# Fitting a helical minibinder to a phage protein

How can a small protein cover a surface that is both greasy and acidic? Nonpolar side chains favor burial, while carboxylates give up water reluctantly unless offered a polar partner. This site on Structural protein 3 of Pseudomonas phage PAJU2 presents both to a 75-residue, three-helix binder.

Target sequence: AKNNVVKAQGTDLYFIDPDTHVVMNAGCITSLSGIDTSIDQIETTCLNETARSYVAGLATPGTATFSINTNPQDPVHIRLLELKNAGVSLDWAVGWSDGTSAPTAVLDSSGEYDFDVPADRSWLLFEGYMNSFSFEFAQNAVVTSSIGIQVSGEPVLIPKSTS

Starting binder: SEEEARALLEEFRRSVREFARAEGFSPEEGEELFEILLAYFESQGLPPVEAYRRAGRTARRLLRAARRVAEAARQ

Computed backbone of the complex, before any changes:
């Protein structure tokens, strides 16, 4: 697209439906903010230090906010509202604008579904539950929603490693 | 029961070891990462199975991230 910006354009937000285990795209998000990581992932030979950095980050869990142009005919938007009202914690994956691949949900050998994220895109993975879902009706604008997520684990950045 | 909880713990531990190998690390590196995370989650008072699950999930995500950092650095 001709007007990609770093934060919103070309960025995708995915979640795993906890009932069906299908990866869903939240759609055309217009903003995404508040996802911080304190993990020092520079030294691959120092996995113990990475784990300790992750643990240190859990002491101050953050909040994330994203916005959508709300469409009540979009089944994903309806599903998001259902899951917010249910108060369930979800797995979220942010696909950065440095790629376009979608993730998949795979069953690991311990019986847990998790994201399998392609190497041709950078990813930010986190867990959290939606705690707000607003609707804004503004003059000369489409209806928008601002959705707040209480992050319950330290976000993990998985950088793109192939072209 | 304690026996069931220990069996589940071993299953999560095995899963992390297998994942570590698949990501190009030794199984021992994966297990050590898991144990650090598990000790934290247990210290927070999580029910045992929840602590195993979160430690395993987090360990696998960190292993994947470390591999990708290493791969990106070689480019």
């Amino acid at each position: 697209a001709k007007n990609n910006v770093v934060k919103a354009q070309g960025t995708d937000l995915y979640f795993i439906d906890p009932d069906t285990h299908v990866v869903m795209n939240a759609g055309c998000i217009t903003s995404l903010s508040g996802i911080d990581t304190s993990i020092d992932q520079i030294e691959t030979t120092c996995l113990n230090e990475t784990a300790r950095s992750y643990v240190a980050g859990l002491a101050t869990p953050g909040t994330a906010t994203f916005s959508i142009n709300t469409n009540p005919q979009d089944p994903v938007h309806i599903r998001l509202l259902e899951l917010k009202n249910a108060g369930v914690s979800l797995d979220w994956a942010v696909g950065w604008s440095d790629g376009t691949s979608a993730p998949t949900a795979v069953l690991d050998s311990s019986g847990e579904y998790d994201f399998d994220v392609p190497a041709d895109r950078s990813w930010l993975l986190f867990e959290g539950y939606m705690n707000s879902f607003s609707f804004e009706f503004a003059q000369n604008a489409v209806v928008t929603s601002s959705i707040g997520i209480q992050v319950s684990g330290e976000p993990v950045l998985i950088p793109k490693s192939t072209s | 029961s304690e026996e069931e909880a220990r069996a589940l713990l071993e299953e999560f531990r095995r899963s992390v070891r297998e994942f570590a190998r698949a990501e190009g690390f030794s199984p021992e590196e994966g297990e050590e990462l898991f144990e650090i995370l598990l000790a934290y989650f247990e210290s927070q008072g999580l029910p045992p199975v929840e602590a195993y699950r979160r430690a395993g999930r987090t360990a696998r995500r960190l292993l994947r991230a470390a591999r990708r950092v290493a791969e990106a650095a070689r480019q």

Every structure here is predicted, and every binding outcome is inferred from those predictions, not measured. Each step mutates the template, the best binder so far.

## 1. What do I36F and T58F do?

Result: The modelled interface is essentially unchanged, and the template stays.

On helix 2, Phe36 keeps isoleucine's contacts with target Ala51 and Arg52 but trades Asn48 for Val55. On helix 3, Phe58 touches target Tyr54, as threonine does, and adds Leu58. Both rings seem to fit without a net benefit.

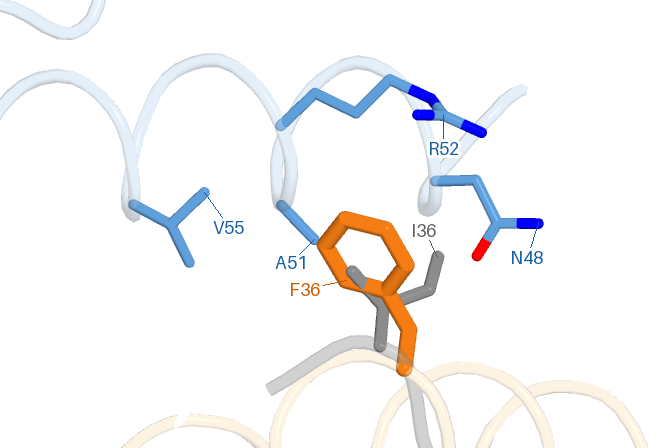
I36F with target Asn48, Ala51, Arg52 and Val55, showing the old side chain in gray, the new in orange and the target's residues in blue. Each close-up shows one of several predicted models, with close polar atoms joined by dashes; the text follows the consensus of the predictions, so the two can differ.

## 2. What follows from Q44E and R68K?

Result: The modelled interface deteriorates sharply, and both mutations are dropped.

In the template, Gln44 on helix 2 has no consistent partner. Arg68 on helix 3 hydrogen-bonds to the target backbone at Val117 and Pro118 and lies against Ala119, Ile158, Pro159 and Ser161. The mutant cannot be placed reliably, so its contacts offer no explanation.

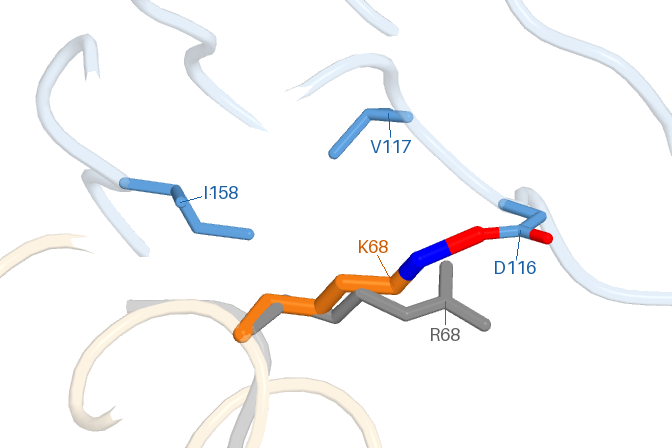
R68K near target Asp116, Val117 and Ile158, with the old binder overlaid on the new pose.

## 3. How do Y40I and L63I fare?

Result: The modelled interface holds level, so neither is kept.

Replacing helix 2's Tyr40 with the shorter isoleucine preserves contact with target Val55 but loses Leu58. On helix 3, Ile63 settles against target Leu47, which leucine only grazes. These packing changes may offset each other.

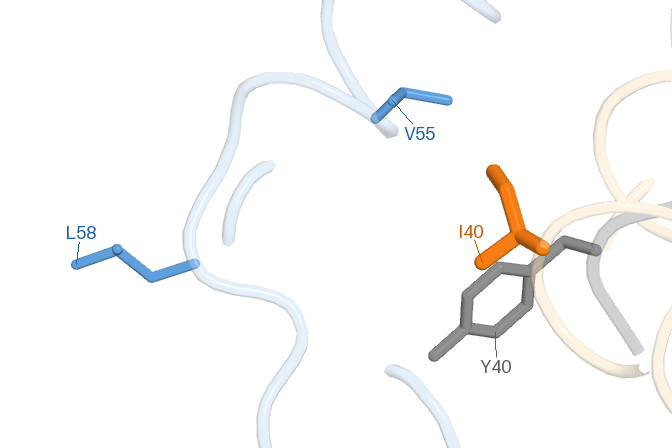
Y40I beside target Val55 and Leu58.

## 4. What if T58F is paired with R68K?

Result: The pair is discarded because the modelled interface deteriorates greatly.

Binder Phe58 reaches beyond target Tyr54 to Leu58 and Glu127. Binder Lys68 gains a salt bridge to target Asp116 and retains Val117 and Ile158, but loses arginine's contacts with Pro118, Ala119, Pro159 and Ser161. Since T58F is tolerated in step 1, suspicion falls on lysine, though neither mutation is tested alone.

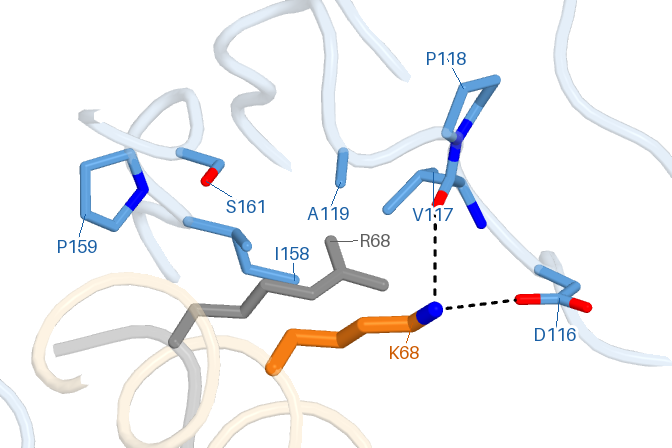
R68K among target residues including Asp116, Val117, Pro118, Pro159 and Ser161.

## 5. What about T58V and R68N?

Result: The modelled interface improves, and this design becomes the template.

Val58 swaps threonine's hydroxyl for a methyl, which may better suit the ring of target Tyr54. Asn68 exchanges arginine's broad reach for a hydrogen bond to the backbone of target Pro159, still touching Ser161. Binder Arg54 and Arg57 also gain salt bridges to target Glu154 and Glu127, respectively. The credit belongs to the pair of mutations.

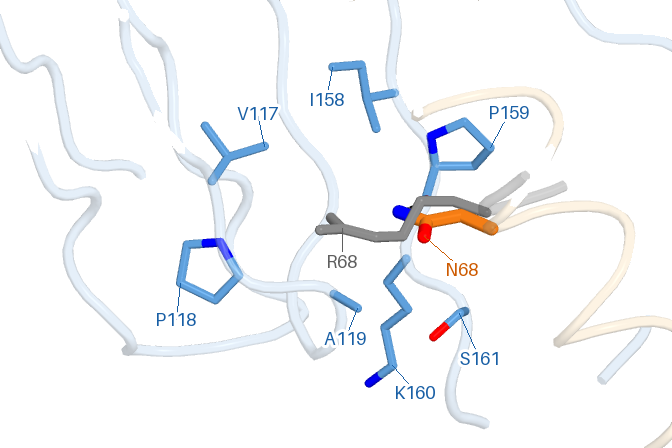
R68N with target Val117 to Ala119 and Ile158 to Ser161.

## 6. Where do F12Y and R61H lead?

Result: There is little change in the modelled interface, and the template stands.

On helix 1, Tyr12 keeps phenylalanine's contact with target Ser110 and adds a hydrogen bond to Glu112. On helix 3, His61 replaces a salt bridge to target Asp114 with a hydrogen bond. Binder Arg53, Arg54 and Arg57 also lose salt bridges, perhaps cancelling any gain.

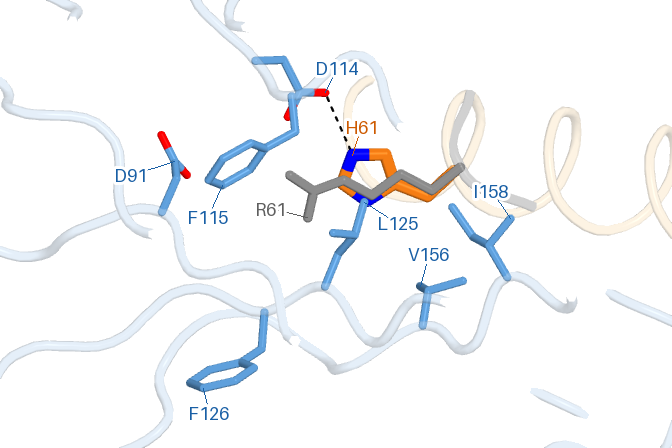
R61H amid target residues including Asp114, Leu125, Val156 and Ile158.

## 7. What is the effect of F41N and R64L?

Result: The modelled interface neither improves nor deteriorates appreciably, and the pair is set aside.

On helix 2, Asn41 gives up phenylalanine's contact with target Glu154. On helix 3, Leu64 still meets target Ile158 but cannot reproduce arginine's bonds to Asp116 and the Val117 backbone. Those interactions may be dispensable, or balanced by new contacts elsewhere.

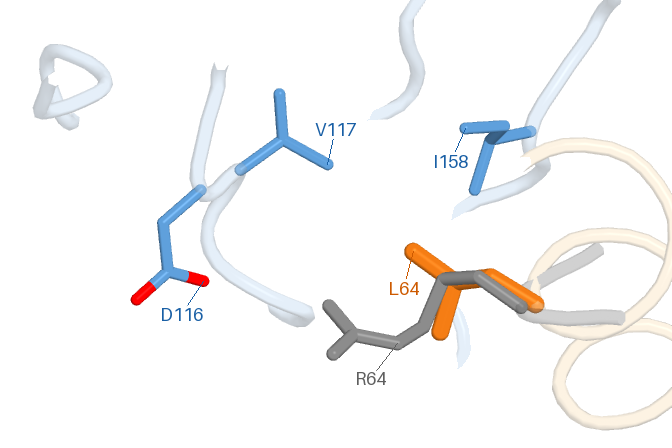
R64L beside target Asp116, Val117 and Ile158.

## 8. How does the design respond to N68K and A72L?

Result: The modelled interface deteriorates severely, leaving the template as it is.

Lys68 rests on target Ile158, without asparagine's hydrogen bond to Pro159. One turn along helix 3, replacing Ala72 with leucine moves its contact from target Ser161 to Pro159. A poorer fit along this target loop is plausible, and either mutation could contribute.

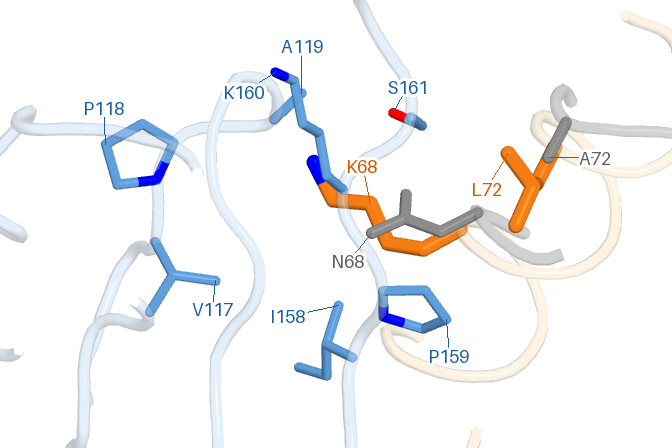
N68K and A72L near target residues including Ile158, Pro159 and Ser161.

## 9. What happens with V58W and R60Q?

Result: Both are rejected, as the modelled interface deteriorates by a wide margin.

Where valine touches target Tyr54, Trp58 also reaches Glu154, Pro155 and Val156. Nearby on helix 3, Gln60 trades arginine's salt bridge with target Asp114 for hydrogen bonds to Ser109. The binder shifts on the target, possibly through added bulk, lost charge or both.

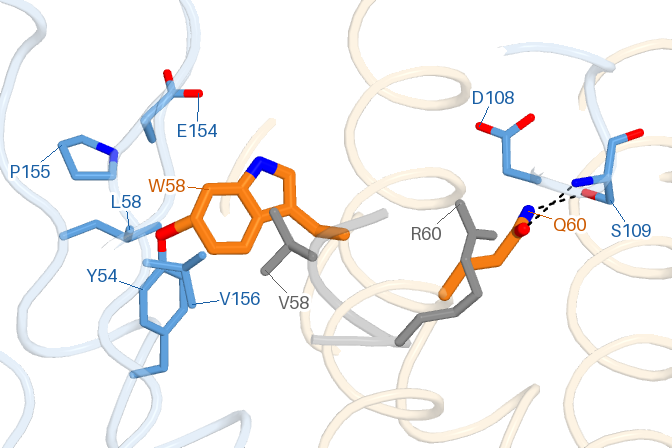
V58W and R60Q with target Tyr54, Leu58, Asp108, Ser109 and Glu154 to Val156.

## 10. What comes of S15L and N68K?

Result: The modelled interface deteriorates steeply, and neither mutation goes forward.

On helix 1, Leu15 touches target Ser109 but lacks serine's hydroxyl for hydrogen bonding. Lys68 bonds to target Ser161 and lies against Ile158 and Pro159, yet loses asparagine's backbone bond. Either lost bond could matter.

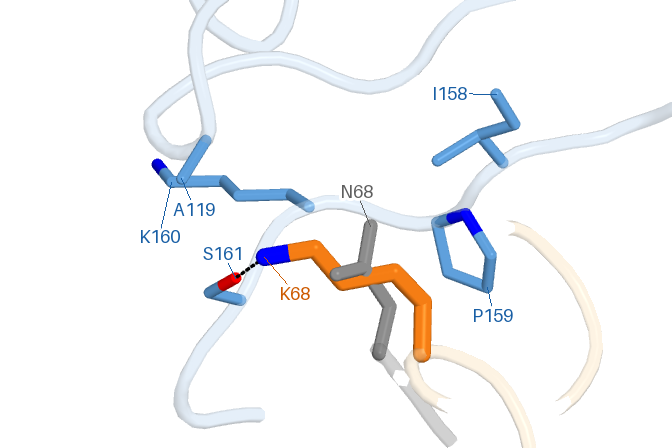
N68K beside target Ala119 and Ile158 to Ser161.

## 11. How do E11R and F12Y play out?

Result: The modelled interface improves, so both join the template.

Glu11 on helix 1 has no lasting contact, whereas Arg11 hydrogen-bonds to the backbone of target Ser110. Tyr12 again adds a bond to target Glu112. Reversing the charge may suit this acidic neighborhood, but Tyr12 has a different companion in step 6, so Arg11's share is uncertain.

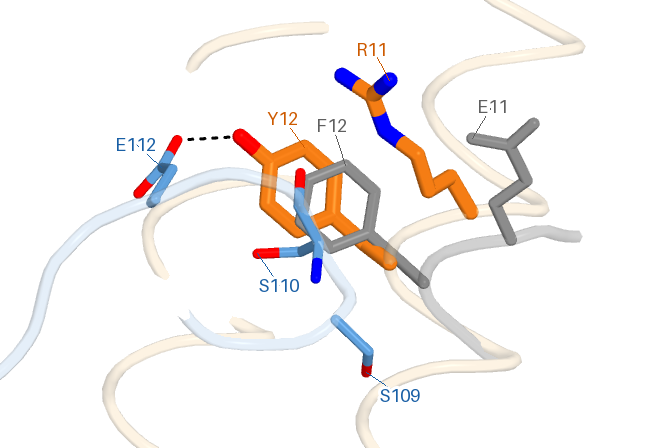
E11R and F12Y with target Ser109, Ser110 and Glu112.

## 12. What do I36V and R61H bring?

Result: The modelled interface improves slightly, and the template takes both.

Val36 keeps target Ala51 while releasing Asn48 and Arg52. His61 stays against target Leu125 and Val156, exchanging salt bridges to Asp91 and Asp114 for a hydrogen bond to Asp114. Binder Arg60 regains a salt bridge to that same aspartate, which may compensate.

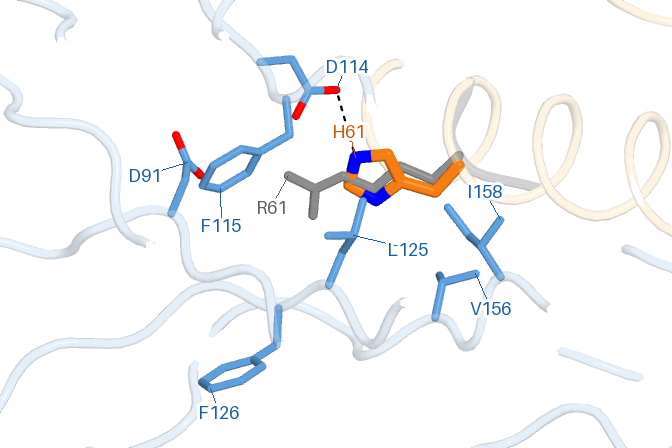
R61H among target residues including Asp91, Asp114, Leu125 and Val156.

## 13. What about A7R and Y52F?

Result: The modelled interface stays much the same, and neither is adopted.

Neither position 7 on helix 1 nor position 52 on helix 3 engages the target consistently, before or after mutation, which fits the neutral outcome.

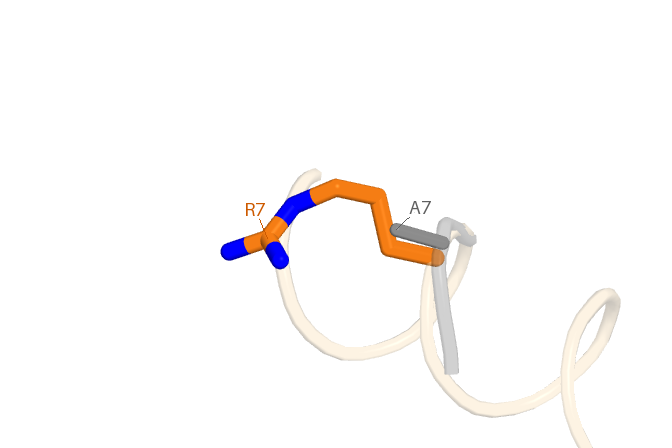
A7R, with no target residue near enough to draw.

## 14. What if A22R accompanies Y52F?

Result: No clear change emerges in the modelled interface, and the template is retained.

Unlike alanine, Arg22 on helix 1 just brushes target Asp108, while binder Phe52 remains unengaged. Merely putting a positive charge near an acid seems insufficient.

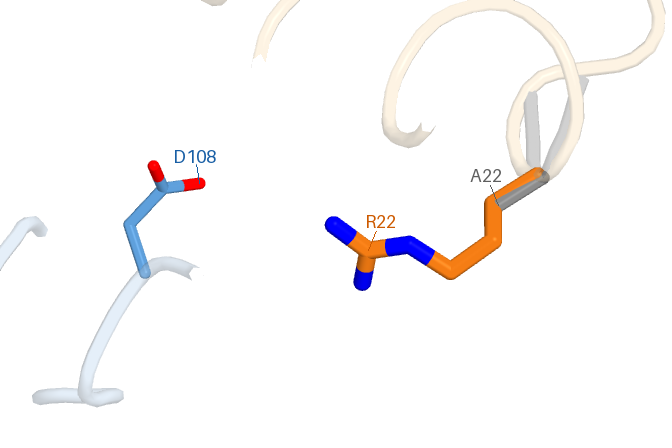
A22R near target Asp108.

## What this target wants

The best design comes from step 12. It carries E11R, F12Y, I36V, T58V, R61H and R68N, and its confidently modelled interface improves greatly on the starting one.

Final binder: SEEEARALLERYRRSVREFARAEGFSPEEGEELFEVLLAYFESQGLPPVEAYRRAGRVARHLLRAARNVAEAARQ

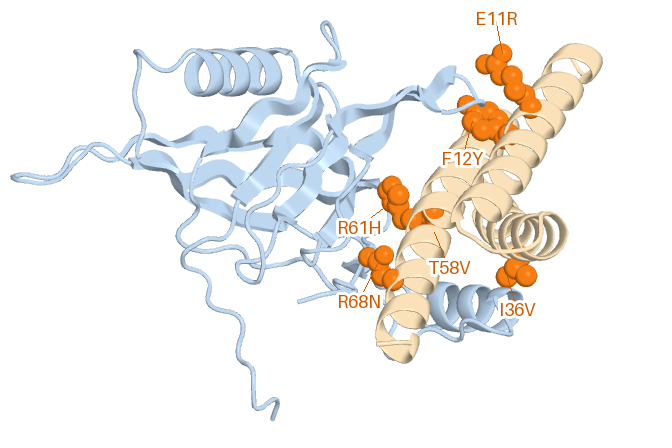
The final complex, with the target pale blue, the binder pale orange and side chains that differ from the start as orange spheres.

The predictions favor arginines at binder positions 53, 54, 57 and 60, facing the target's acids, with histidine or arginine at 61. Alongside them, binder Leu37, Val58 and Leu62 provide nonpolar cover for target Tyr54, and Leu33 and Val36 meet target Ala51. Hydrogen-bonding side chains suit the edges: binder Arg11, Tyr12, Ser15 and Glu18 along target Ser109 to Glu112, and binder Asn68 at the backbone of target Pro159.

The predictions most consistently disfavor designs with lysine at binder position 68, though it always comes with another mutation. They also disfavor tryptophan at 58 combined with losing Arg60. Extra contacts alone are a poor guide: the favored design pairs modest nonpolar side chains with well-placed polar groups.